# Substitutions in a minibinder against a BrnT family toxin

The target is a BrnT family toxin from the Terrabacteria group. Its binding site is a stretch of β-sheet bearing hydrophobic side chains, bordered by charged and polar residues on the strands and neighboring helices.

Target sequence: MKIKRIDWTPDRINHIARHNISPEEVEEAAFDSPCVIQVLKQADRNPEQKIYRLLGRTSEGRYIVFIFIYEGHGVAYPVTARDMTPKERRYYLERLS

Starting 64-residue minibinder: MESLFERLFREMQEIAELYGMPRNPESFGDYAYLSGLRPRTPEDEQEAEALEEAFIEYARRRLQ

All structures and changes in binding described here come from prediction, not measurement. Each step is compared with the parent, the best design up to that point. Target residues are labeled as such, and all others belong to the binder.

1. Y19F, L37F and E49R together rank higher than the starting design, and this variant becomes the parent. In helix 3, Glu49 sits near the like-charged target Asp11, whereas Arg49 forms a salt bridge with it. Phe19 in helix 1 keeps the tyrosine's packing against target Gln38, Leu40 and Arg53, while loop residue 37 retains target Arg45 but loses target Asn46. Turning repulsion into attraction plausibly explains the gain, although no substitution is isolated.

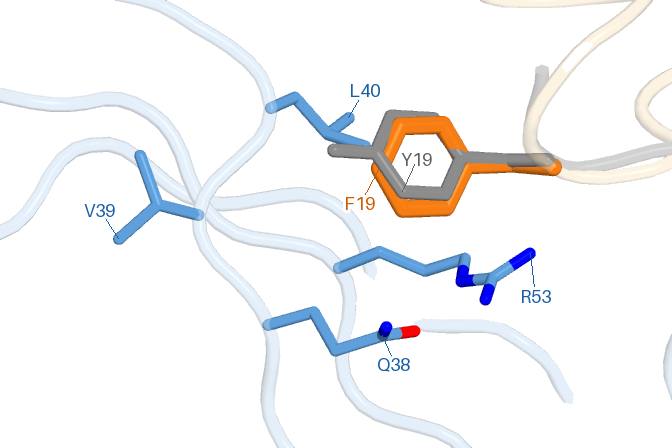
Y19F is shown with the old side chain in gray, the new one in orange, and target Gln38, Val39, Leu40 and Arg53 in blue. Dashes in these pictures mark polar contacts in a single prediction; the description keeps to bonds found in a majority of the models.

2. S35I ranks about level with the parent and is not kept. Like serine, this helix 2 isoleucine rests against target Asp44, and it adds main-chain hydrogen bonds to target Asp44 and Arg45. Asp30 meanwhile loses its hydrogen bond to target Thr80, which may cancel any benefit.

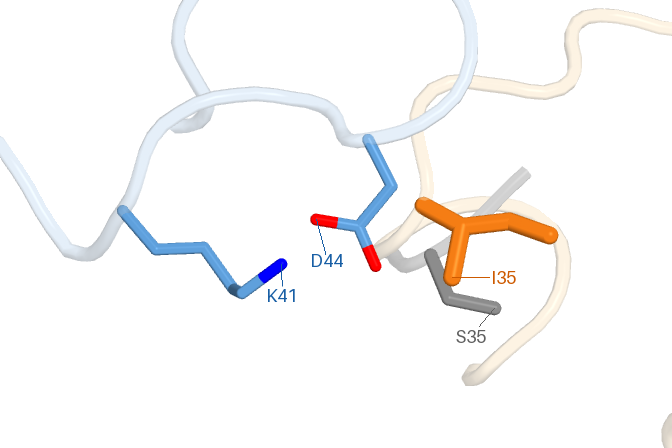
S35I is shown beside target Lys41 and Asp44.

3. L34A with R38F is strongly disfavored by the calculation. In the parent, Leu34 of helix 2 lies against target Ile51 and Val79, and loop residue Arg38 contacts target Tyr77 and forms salt bridges with target Asp7 and Glu71. The variant cannot be placed reliably. Phenylalanine cannot pair with these acids and alanine offers less packing surface, so either could be responsible.

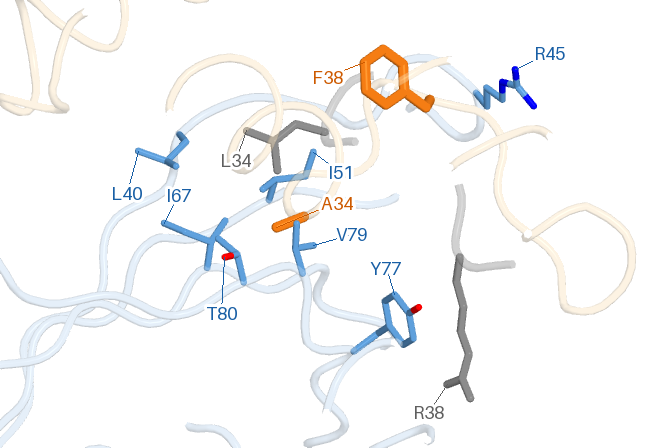
L34A and R38F are overlaid on the parent's pose near target Ile51, Tyr77 and Val79.

4. I15M with F37L ranks lower. Met15 in helix 1 adds target Leu40 to the isoleucine's contact with target Lys41. Leu37 gives up packing against target Arg45 and only grazes target Asn46 and Gln49, and Glu47 loses its salt bridge to that arginine. These losses may outweigh the added contact and the relief of repulsion between Glu11 and target Asp44.

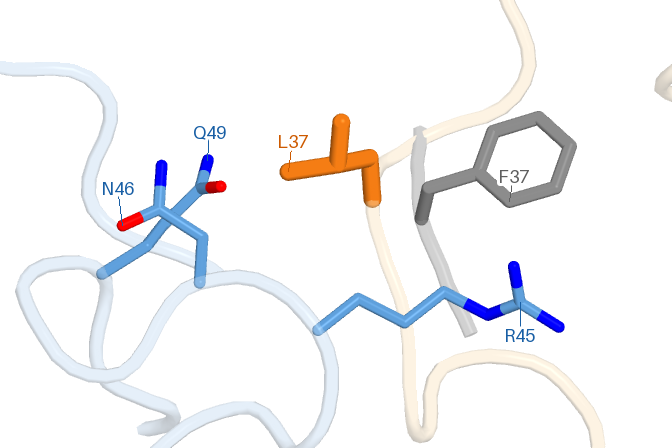
F37L is shown with target Arg45, Asn46 and Gln49.

5. I15K, D30L and L34M make binding much less likely, by the model, and no dependable complex emerges. Leucine cannot reproduce the side-chain hydrogen bonding of Asp30, which in helix 2 engages target His15 and Thr80. Lys15 would also put a positive charge beside target Lys41. Either may matter more than the milder change at position 34.

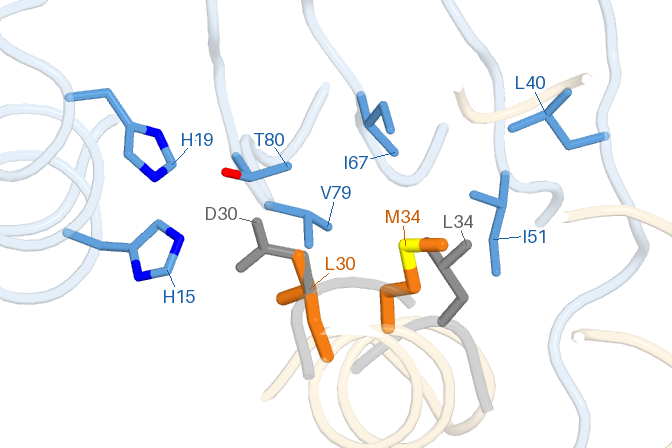
L34M and D30L are shown near target His15, Ile51, Val79 and Thr80.

6. M21L, Y33F and R38F rank far lower, with the binder's position unresolved. The parent's loop residue Met21 touches target Leu40, while Tyr33 in helix 2 lies against target Arg12 and Val79 and hydrogen-bonds to target Tyr77. Losing the tyrosine hydroxyl may hurt, as may losing the Arg38 salt bridges again.

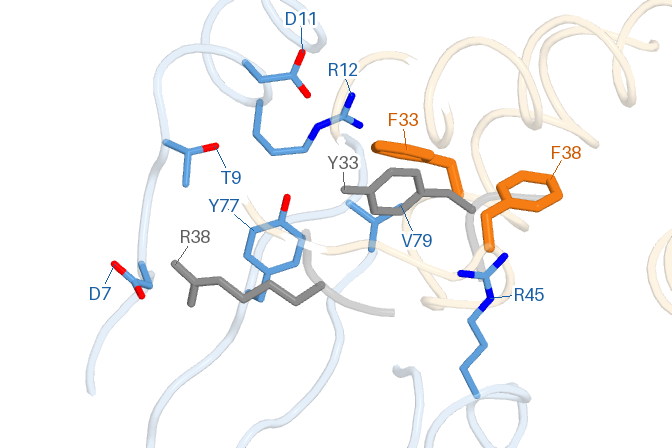
R38F and Y33F are overlaid on the parent's pose near target Asp7, Arg12, Tyr77 and Val79.

7. L34F with E52A is heavily disfavored and yields no trustworthy pose. Glu52 in helix 3 only brushes target His15 and Arg18, whereas Leu34 sits directly on the sheet. Crowding of target Ile51 and Val79 by the rigid ring is therefore the likelier cause.

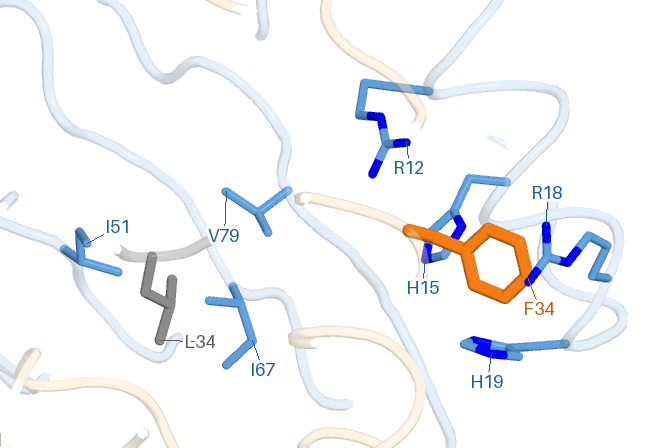
L34F is overlaid on the parent's pose near target Ile51, Ile67 and Val79.

8. F19E, M21H and E52Y leave the design far less likely to bind, by the model, and its placement uncertain. Phe19 and Met21 both cover target Leu40, so charged or polar replacements probably suit this nonpolar patch poorly. The effect of the peripheral Tyr52 cannot be separated out.

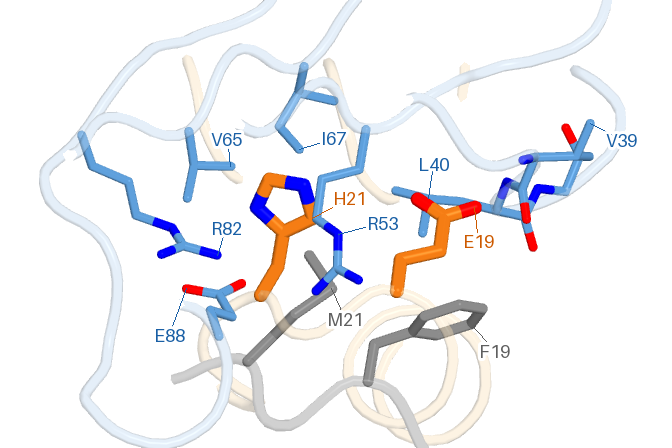
F19E and M21H are overlaid on the parent's pose near target Leu40, Arg53 and Arg82.

9. R7L, G36D and E47D rank far below the parent, without a reliable pose. Leucine at position 7 in helix 1 removes a salt bridge to target Asp44, along with repulsion from target Lys41. In helix 3, the shorter Asp47 may not reach target Arg45, the partner of Glu47. Asp36 replaces a flexible loop glycine with an acid near target Asp44. Any of these could contribute.

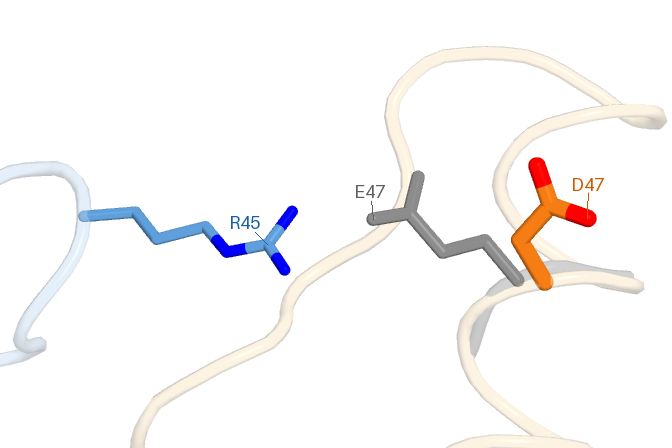
E47D is overlaid on the parent's pose beside target Arg45.

10. F19Y with L34A is favored by the calculation and replaces the parent from step 1. Tyr19 makes the same contacts as phenylalanine. Ala34 keeps target Ile51 and Val79 and adds target Ile69; elsewhere, Ile15 reaches target Leu40 and Glu26 hydrogen-bonds to target His19. A smaller residue may let helix 2 settle closer to the sheet, though the two substitutions are not separated. This result points to R38F as the main liability in step 3.

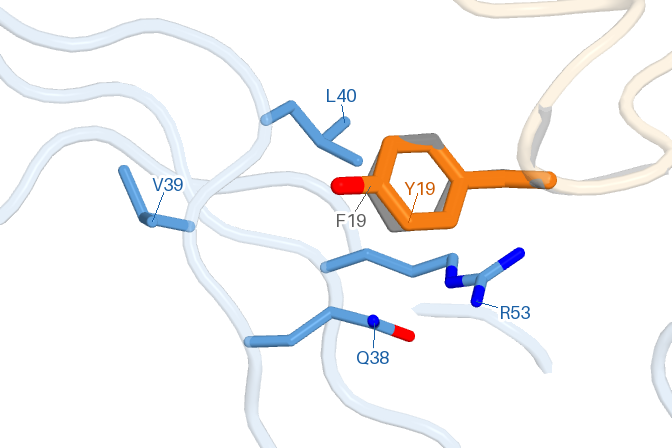
F19Y is shown with target Gln38, Val39, Leu40 and Arg53.

11. F37L ranks higher and is carried forward. Neither loop residue holds a persistent contact with the target here, so the contacts do not explain the gain. The contrast with step 4 could reflect either I15M or the different parent.

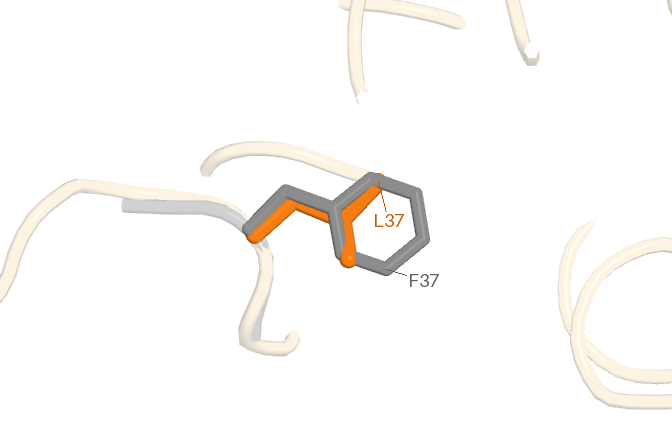
F37L is shown with no target residue close enough to draw.

12. A34K is strongly disfavored, and the binder finds no convincing placement. Ala34 faces target Ile51, Ile69 and Val79, where a long, charged side chain would probably be both cramped and costly to remove from water.

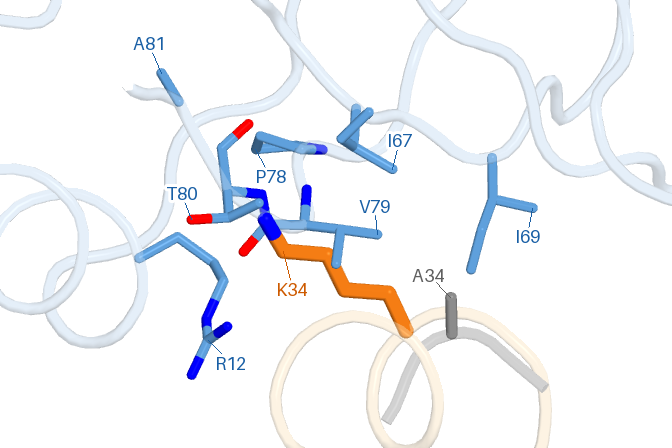
A34K is overlaid on the parent's pose near target Ile67, Ile69 and Val79.

13. R49P makes binding less likely, by the model. The salt bridge to target Asp11 disappears, and proline makes no lasting contact in its place. This supports a role for Arg49 in step 1, although proline may also distort helix 3.

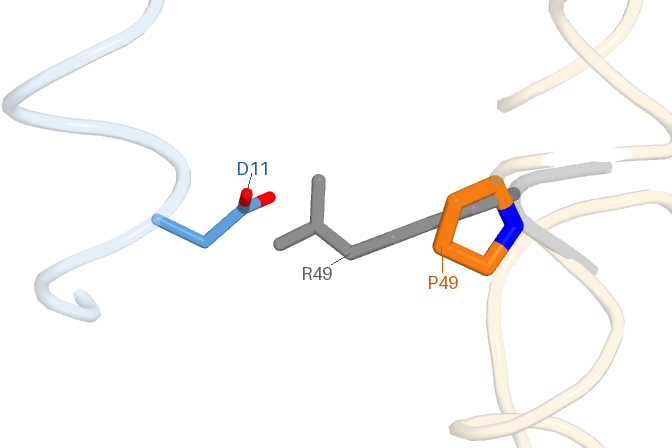
R49P is shown beside target Asp11.

14. D30N with A34W ranks far lower and gives no reliable complex. Tryptophan is probably too large for the hydrophobic spot that alanine occupies, consistent with step 7. Asn30 can still form hydrogen bonds, but losing the charge beside target His15 and Thr80 may also count.

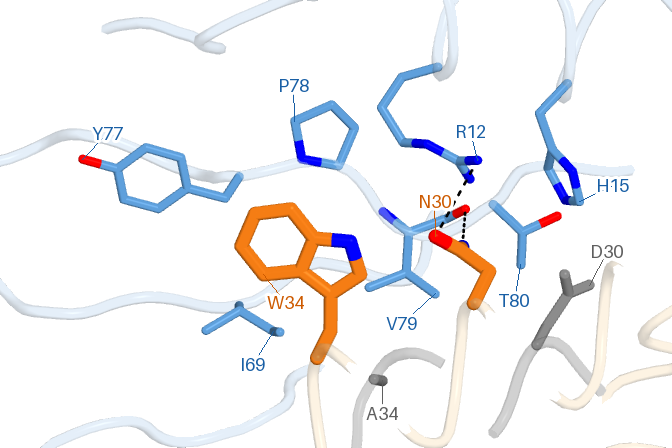
A34W and D30N are shown near target His15, Ile69, Val79 and Thr80.

15. R38Y is sharply disfavored by the calculation, leaving the pose undetermined. In this parent, Arg38 lies along target Ile69 and Tyr77 and pairs with target Glu71. As a lone substitution, this is the clearest sign that an aromatic ring cannot replace the arginine, presumably because it lacks the charge and flexible reach.

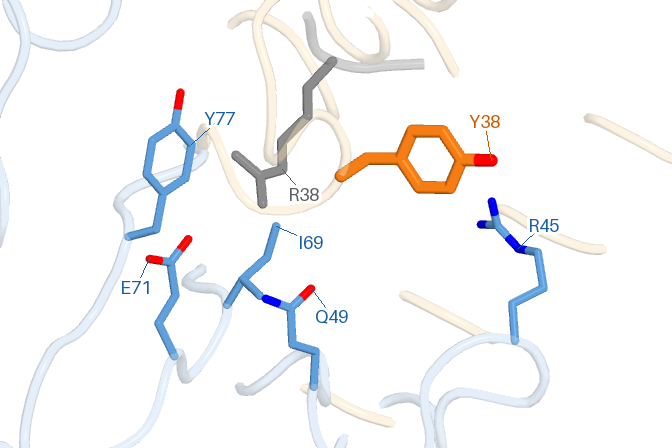
R38Y is overlaid on the parent's pose near target Ile69, Glu71 and Tyr77.

16. I15M, G20Y and S35Q rank far lower. Met15 keeps the contact with target Leu40. Loop residue Tyr20 retains the glycine's backbone hydrogen bond to target Thr85 and adds packing against target Lys87 and Tyr91. Where Ser35 only skims target Ile51, Gln35 packs more extensively and hydrogen-bonds to the backbone of target Gln42 and Asp44. Tyr33, however, loses its hydrogen bond to target Tyr77. That loss, or strain from replacing glycine, may contribute, but the contacts do not readily explain so large a drop.

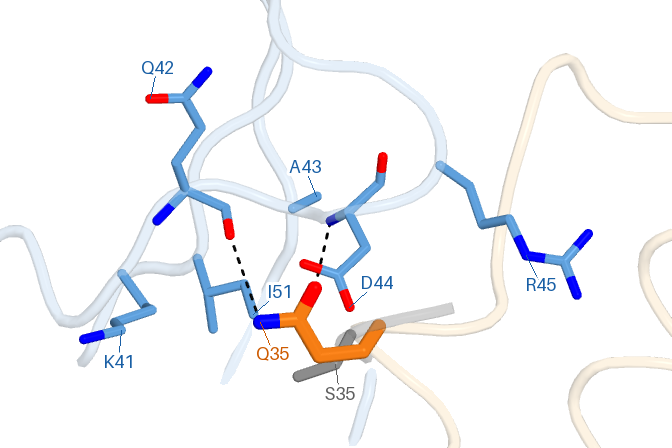
S35Q is shown with target Gln42, Ala43, Asp44 and Ile51.

The best design overall is the variant from step 11. It ranks far above the starting design, differs from it only by L34A and E49R, and has a confidently predicted interface.

Final sequence: MESLFERLFREMQEIAELYGMPRNPESFGDYAYASGLRPRTPEDEQEARALEEAFIEYARRRLQ

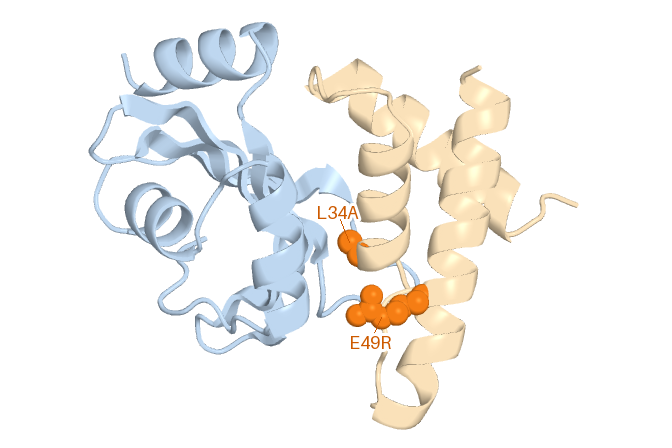
The whole final complex is shown with the target in pale blue, the binder in pale orange and the side chains that differ from the start as orange spheres.

The predictions favor a binder that lays helix 2 against the target's sheet, with a small nonpolar residue at position 34 facing target Ile51, Ile69 and Val79. They also favor arginine at position 38, for target Glu71 and Tyr77, and at position 49, for target Asp11. The best design retains the hydrogen bonds of Asp30 and Tyr33 and covers target Leu40 with Ile15, Met21 and an aromatic residue 19, although these positions are varied only in combination. Changes to avoid, by the model, are an aromatic residue at 38, lysine and probably large rings at 34, and proline and probably an acid at 49. Added contacts around positions 20 and 35 bring no predicted gain in the variants tried.